The target is the SUI1 domain-containing protein.

Target sequence: MSSLSEQLQNLGFRATETSTETASETVQIDKSQAVRIQRQTKGRKGKGVTVIFDLPQQENLLRDYAQQLRKSCGVGGSVKNGTIELQGDQRSAAQQFLEQQGFKVKLAGG

Starting nanobody, numbered sequentially rather than by an antibody scheme: EVQVVESGGGLVQPGGSLRLSCAASGFTFSSSLLSLGWYRQAPGNQHERVAIILGNGKTLYPDSVKGRFTISRDNAKNTGYLQMNSLKSEDTAVYYCATEVRESRAIYTFYWGQGTQVTVSS

Here is the predicted structure of the unmutated complex.
Amino acid sequence: MSSLSEQLQNLGFRATETSTETASETVQIDKSQAVRIQRQTKGRKGKGVTVIFDLPQQENLLRDYAQQLRKSCGVGGSVKNGTIELQGDQRSAAQQFLEQQGFKVKLAGG
Amino acid sequence: EVQVVESGGGLVQPGGSLRLSCAASGFTFSSSLLSLGWYRQAPGNQHERVAIILGNGKTLYPDSVKGRFTISRDNAKNTGYLQMNSLKSEDTAVYYCATEVRESRAIYTFYWGQGTQVTVSS
């Protein structure tokens, strides 16, 4: 559960009413934890979906990655509950993309 | 010390244009910038990314602003830009510039400022 205000605070963005400060806000992304990529066949014909787990939980980052992955793989996809789902078996392409973003990747399942 | 400062917002009529600026200091775009994105937030809503430009120059836009907004950057000035045309009331929000900066092999940091208000009203 989270309210919209709480979601914004968890993402590191602030809803500011008025600010005269020039100090920048930050969110540090630790990419040392391996991300997992798993193929799941639940609820889809034949090919299933590819799910990426253990990503940093910044909503803007997840939406950004999902958009880039949809483009590079040529498939549908979305952010769901802190994961990225891509249509079909996109494990290899997702691994290449995430390694380019600085992550270590573990393939789970197959 | 890294700073990111958004500017260029204001009050504009529907159909109008604004150009937002994202001035950064404490790092250089050419050596450390992985990506620069513009995000907006209206009261009661989640942040929405409206544009991103990657280190290699590739750009992406959601359908809600595609064809109306153009992101760019000037590495020599350490500054990113968002040209917003054909503005609609739905574009009213605080706009933030978020830069993803490589600090080390495994540590990347997003920096953004206080935002700049864009208000589109008749």

All structures and binding outcomes here are computed rather than measured, and they may be mistaken.

## Mutant 1: Thr109Ala

The starting nanobody is the template until a mutant outranks it. Its Thr109, in CDR3, rests against target Thr26 and Gln28. With alanine there, the model finds binding less likely. No reliable pose emerges, but trimming the side chain probably removes useful packing.

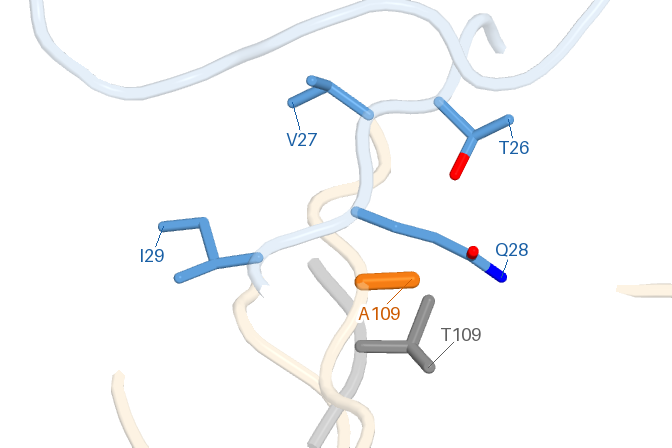
Thr109Ala, with the old side chain gray, the new one orange, and target Thr26, Val27, Gln28 and Ile29 blue. The close-ups each come from a single predicted structure, whose polar contacts are dashed; the discussion ignores those that don't recur across predictions.

## Mutant 2: Leu60His + Tyr111Ser

Leu60 in CDR2 lies against target Gln68 and Lys71, while Tyr111 in CDR3 meets target Thr26. The pair is predicted less likely to bind, so the template stays. The model cannot place this mutant confidently, and either change could be responsible.

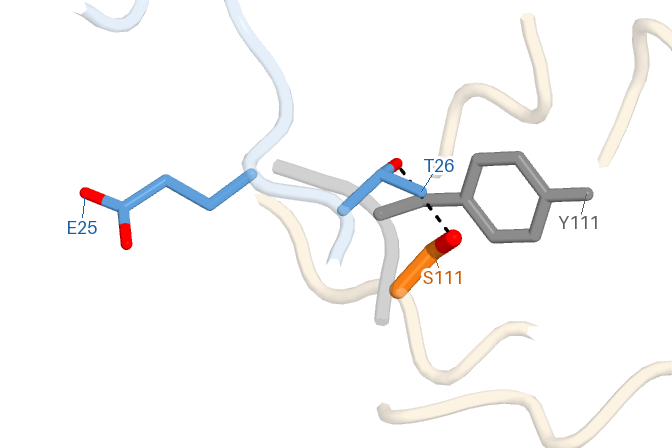
Tyr111Ser beside target Glu25 and Thr26.

## Mutant 3: Phe110Gln

Phe110 in CDR3 pairs its backbone with target Val27 and packs against target Ile29 and Leu61. By the model, glutamine leaves binding about as likely, and the template keeps phenylalanine.

Gln110 retains the backbone hydrogen bond and the Ile29 contact but loses Leu61. Binder Thr109 also loses touch with target Gln28, and binder Trp112 with target Val27. The backbone pairing may matter more here than the aromatic ring.

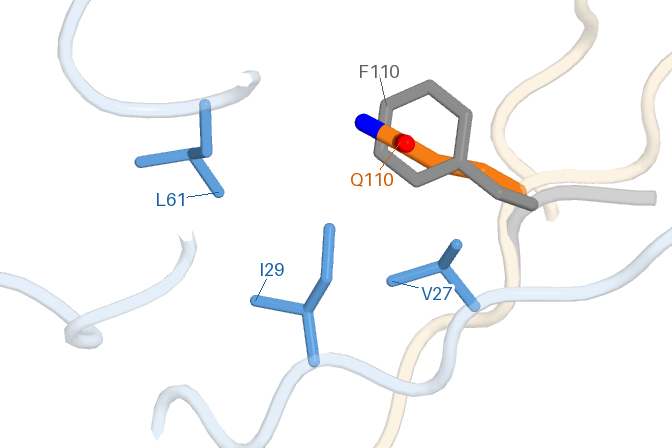
Phe110Gln with target Val27, Ile29 and Leu61.

## Mutant 4: Leu34Ser + Tyr108Gln

Leu34 in CDR1 only grazes target Lys31 and Gln101. Tyr108 in CDR3 shares a backbone hydrogen bond with target Ile29 and leans on Lys31. Changing both makes binding less likely in the model, and neither is kept. The pose is uncertain; losing the ring against lysine's long side chain is a possible cause, but the two effects cannot be separated.

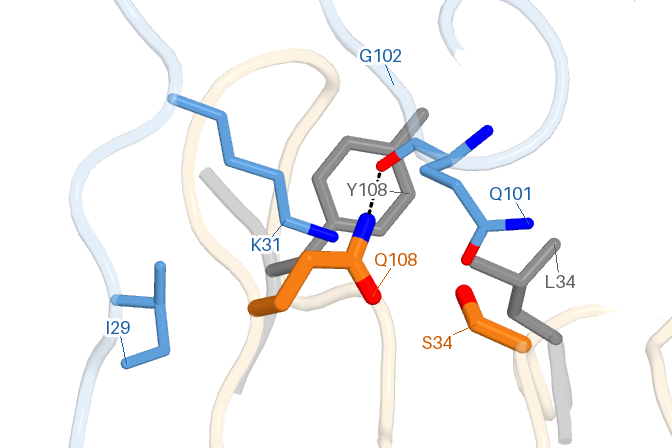
Leu34Ser + Tyr108Gln near target Ile29, Lys31, Gln101 and Gly102.

## Mutant 5: Thr109Leu + Phe110Glu

In CDR3, Thr109 touches target Thr26 and Gln28, and Phe110 engages target Val27, Ile29 and Leu61. The model rates this mutant less likely to bind than the template and gives it no dependable pose. A charge among hydrophobic residues could be costly, as could leucine's extra bulk.

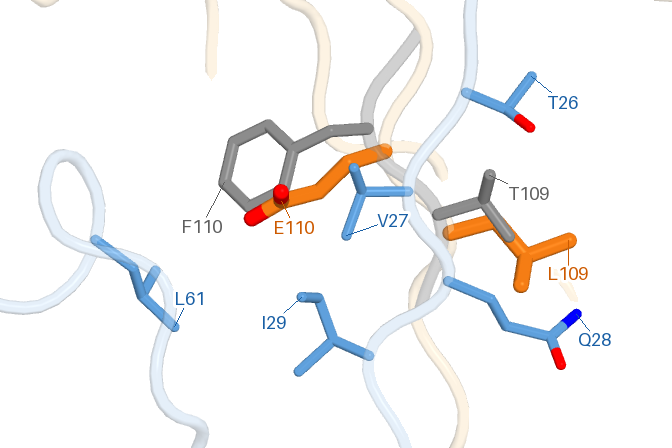
Thr109Leu + Phe110Glu laid onto the template's pose, with target Thr26 through Ile29 and Leu61.

## Mutant 6: Ile107Tyr

Ile107 in CDR3 sits against Gln28 and Asp30 on a target strand. Tyrosine lowers the predicted likelihood of binding, so isoleucine stays. The new contacts are unresolved, though a long aromatic side chain may fit this spot less well than a compact, branched one.

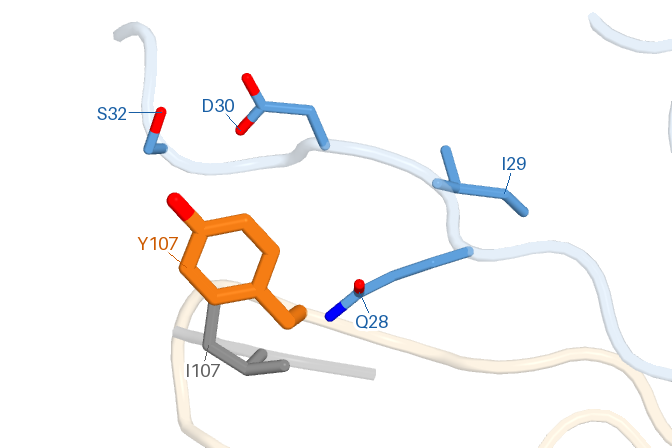
Ile107Tyr alongside target Gln28, Ile29, Asp30 and Ser32.

## Mutant 7: Leu54Asp

Leu54 in CDR2 makes only glancing contact with Gln68 on a target helix. The aspartate mutant is less likely to bind, by the model, and is set aside. It has no trustworthy pose, and losing so slight a contact does not explain the result.

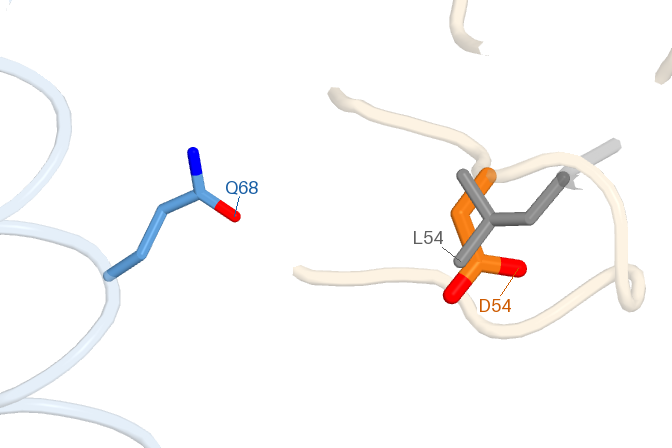
Leu54Asp next to target Gln68.

## Mutant 8: Tyr108Arg

This change alone replaces the CDR3 tyrosine that pairs with target Ile29 and lies against target Lys31. Binding becomes less likely in the prediction, and the template stands. No convincing arrangement is found, but arginine would both remove the ring and bring a positive charge near the lysine.

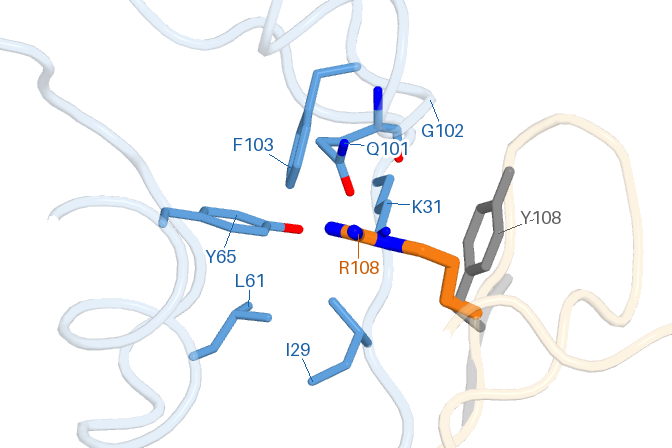
Tyr108Arg laid onto the template's pose, among target residues including Ile29, Lys31, Tyr65 and Gln101.

## Mutant 9: Tyr108Leu + Phe110Val

Both CDR3 aromatics pair with the target's backbone, with Tyr108 also touching target Lys31, and Phe110 target Ile29 and Leu61. The model judges the aliphatic pair less likely to bind, so both rings remain. With no settled pose, the cause is unclear, although keeping these positions hydrophobic appears insufficient.

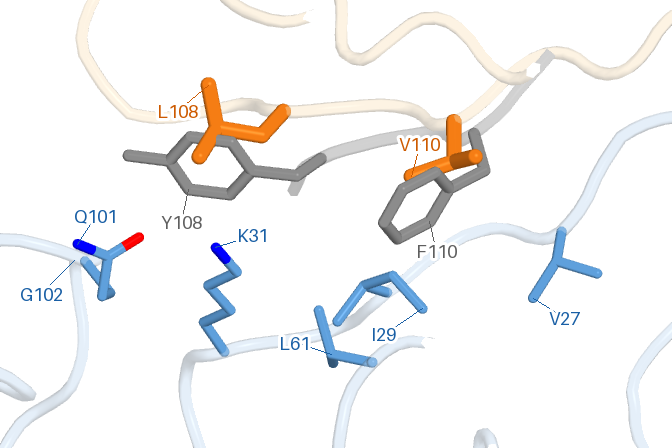
Tyr108Leu + Phe110Val laid onto the template's pose, near target Val27, Ile29, Lys31 and Leu61.

## Mutant 10: Leu54Asn + Leu60Asp

In CDR2, Leu54 brushes target Gln68, and Leu60 rests on target Gln68 and Lys71. This mutant is far more likely to bind, by the model, and becomes the template.

Asn54 hydrogen-bonds to Gln68. Asp60 still packs against Gln68, and adds a hydrogen bond to target Gln67 and a salt bridge with Lys71. Elsewhere, binder Asn56 gains a hydrogen bond to target Gln100, and binder Tyr61 a backbone hydrogen bond to Lys71. Binder Arg49 loses its bond to Gln67 and its packing on target Asp64, while binder Arg105 approaches the like-charged target Lys104.

This polar helix face probably prefers hydrogen-bonding partners to leucines, though this mutant cannot divide the credit. Since aspartate fared poorly at binder position 54, a neutral amide may suit that site better than a charge.

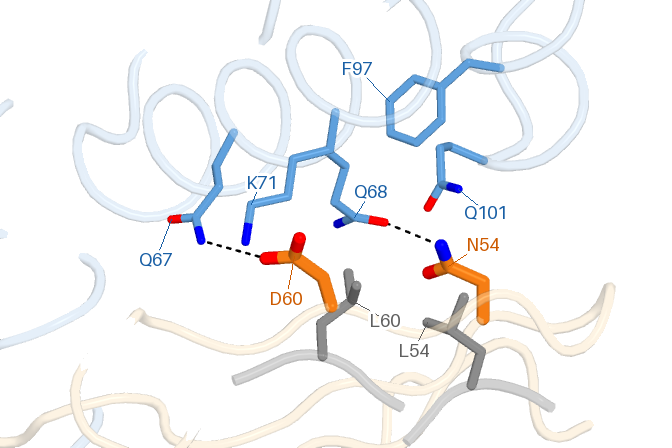
Leu54Asn + Leu60Asp with target Gln67, Gln68, Lys71, Phe97 and Gln101.

## Mutant 11: Glu100Lys

Glu100 in CDR3 forms a salt bridge with target Lys31. Reversing its charge makes predicted binding far less likely, and glutamate is retained. The model no longer settles on a complex, plausibly because an attraction has become a repulsion.

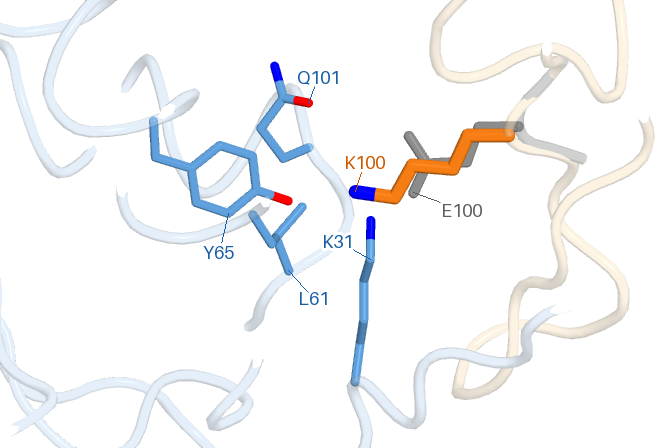
Glu100Lys laid onto the template's pose, with target Lys31, Leu61, Tyr65 and Gln101.

## Mutant 12: Leu34Asn

In the current template, Leu34 of CDR1 packs against target Gln101. The model finds the asparagine mutant more likely to bind, and it takes over as the template.

Asn34 hydrogen-bonds to the backbone of Gln101, and binder Asn54 gains a hydrogen bond to the same residue. Asparagine is close to leucine in size, so it probably adds polar bonding without crowding the site.

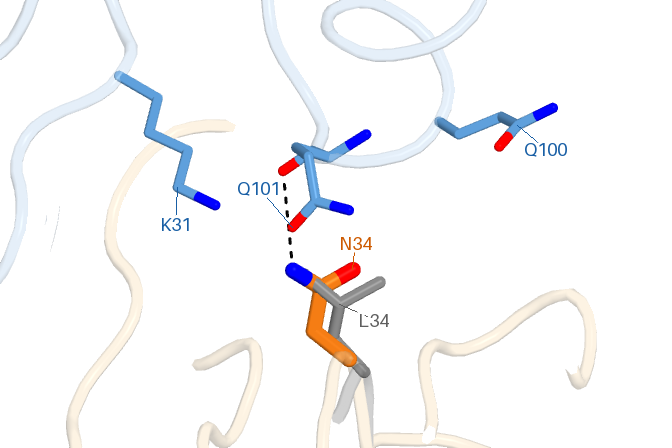
Leu34Asn beside target Lys31, Gln100 and Gln101.

## Mutant 13: Asn56Asp + Tyr108Arg

Asn56 in CDR2 now rests against target Gln100, while Tyr108 in CDR3 still engages target Ile29 and Lys31. Together the changes leave the nanobody far less likely to bind, according to the model, and are dropped. No pose is firm enough to interpret. Tyr108Arg was unfavorable alone in an earlier template and probably contributes, but the share of Asn56Asp is unknown.

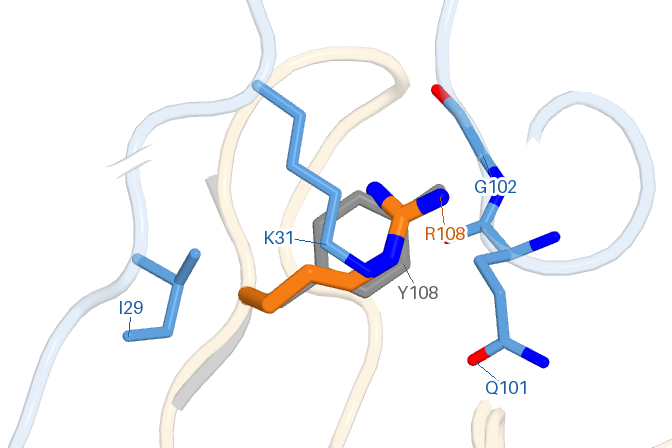
Tyr108Arg laid onto the template's pose, near target Ile29, Lys31, Gln101 and Gly102.

## Mutant 14: Asp60Leu

In this template, Asp60 of CDR2 hydrogen-bonds to target Gln67 and touches target Gln68. Restoring leucine makes binding less likely in the model, so aspartate stays.

Leucine keeps the Gln68 contact but cannot make the side-chain bond to Gln67, which bonds to binder Arg49 instead. The backbone hydrogen bond from binder Tyr61 to target Lys71 also disappears. This single reversal suggests that Asp60 helps in its own right, probably through polar contacts along the helix.

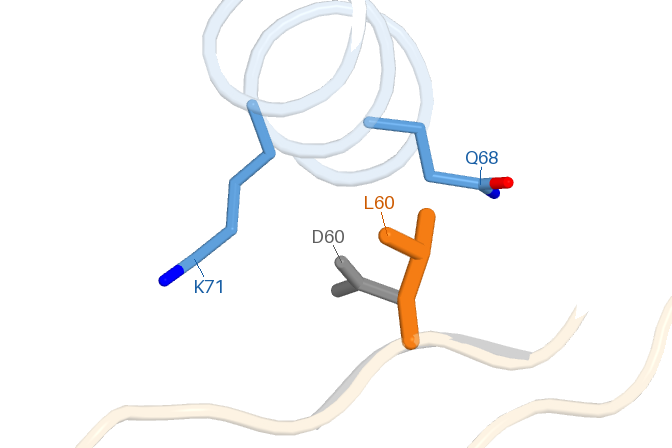
Asp60Leu, with the template laid onto the mutant's pose, beside target Gln68 and Lys71.

## Mutant 15: Asn34Arg

Asn34 in CDR1 hydrogen-bonds to the backbone of target Gln101. With arginine, the modelled chance of binding falls, and the template is unchanged.

Arg34 bonds to the backbone of target Gln100 instead and lies against Gln101, while binder Gln41 picks up a contact with target Asn10. These contacts do not clearly explain the decline; arginine's flexibility or its charge near target Lys31 may be the cost.

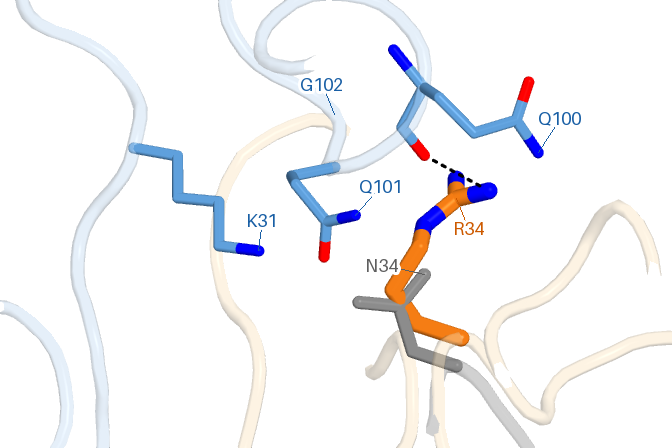
Asn34Arg with target Lys31, Gln100, Gln101 and Gly102.

## Mutant 16: Asn54Trp

Asn54 in CDR2 hydrogen-bonds to target Gln68 and Gln101. The tryptophan mutant is predicted less likely to bind and is not carried forward.

Trp54 spreads across target Asp64, Tyr65, Gln68, Phe97 and Gln101, keeping a hydrogen bond to Gln68. Binder Tyr39 and Arg49 gain bonds to target Asp64 and Gln67, respectively. However, binder Asn34 shifts from the backbone of Gln101 to its side chain, binder Asp60 leaves Gln68, and binder Tyr61 loses its bond to target Lys71. The large ring seems to gain contact at the expense of its neighbors.

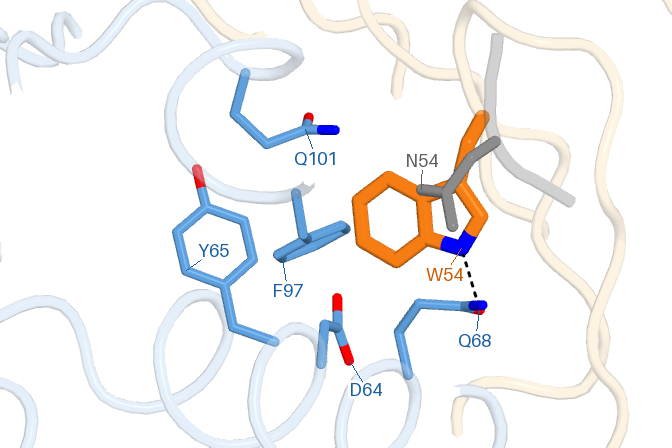
Asn54Trp among target Asp64, Tyr65, Gln68, Phe97 and Gln101.

## What this target wants

The best design overall carries Leu34Asn + Leu54Asn + Leu60Asp. By the model, it is far more likely to bind than the starting nanobody, with moderate confidence in its interface.

Final sequence: EVQVVESGGGLVQPGGSLRLSCAASGFTFSSSLNSLGWYRQAPGNQHERVAIINGNGKTDYPDSVKGRFTISRDNAKNTGYLQMNSLKSEDTAVYYCATEVRESRAIYTFYWGQGTQVTVSS

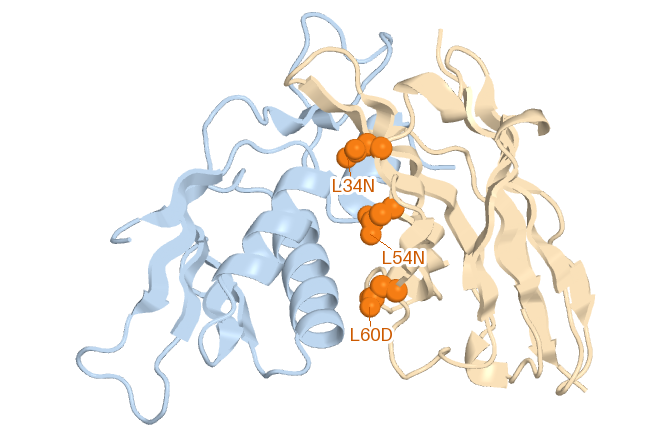
The whole final complex, with the target pale blue, the binder pale orange, and side chains that differ from the start as orange spheres.

The predictions favor a CDR3 whose Ala106, Tyr108 and Phe110 pair backbone to backbone with target Lys31, Ile29 and Val27. They also favor keeping the binder's branched Ile107 and Thr109, aromatic Tyr108, and acidic Glu100 opposite target Lys31. Binder position 110 tolerates glutamine. Framework residues Tyr39, His47 and Trp112 cover a hydrophobic patch formed by target Leu8, Leu11 and Phe13, although no mutant tests them.

Against the target's helices, the model prefers small polar side chains: asparagine at binder positions 34 and 54, near target Gln101 and Gln68, and aspartate at 60, near target Gln67 and Lys71. It disfavors positive charge at binder positions 34, 100 and 108, aspartate at 54, and bulky rings at 54 and 107.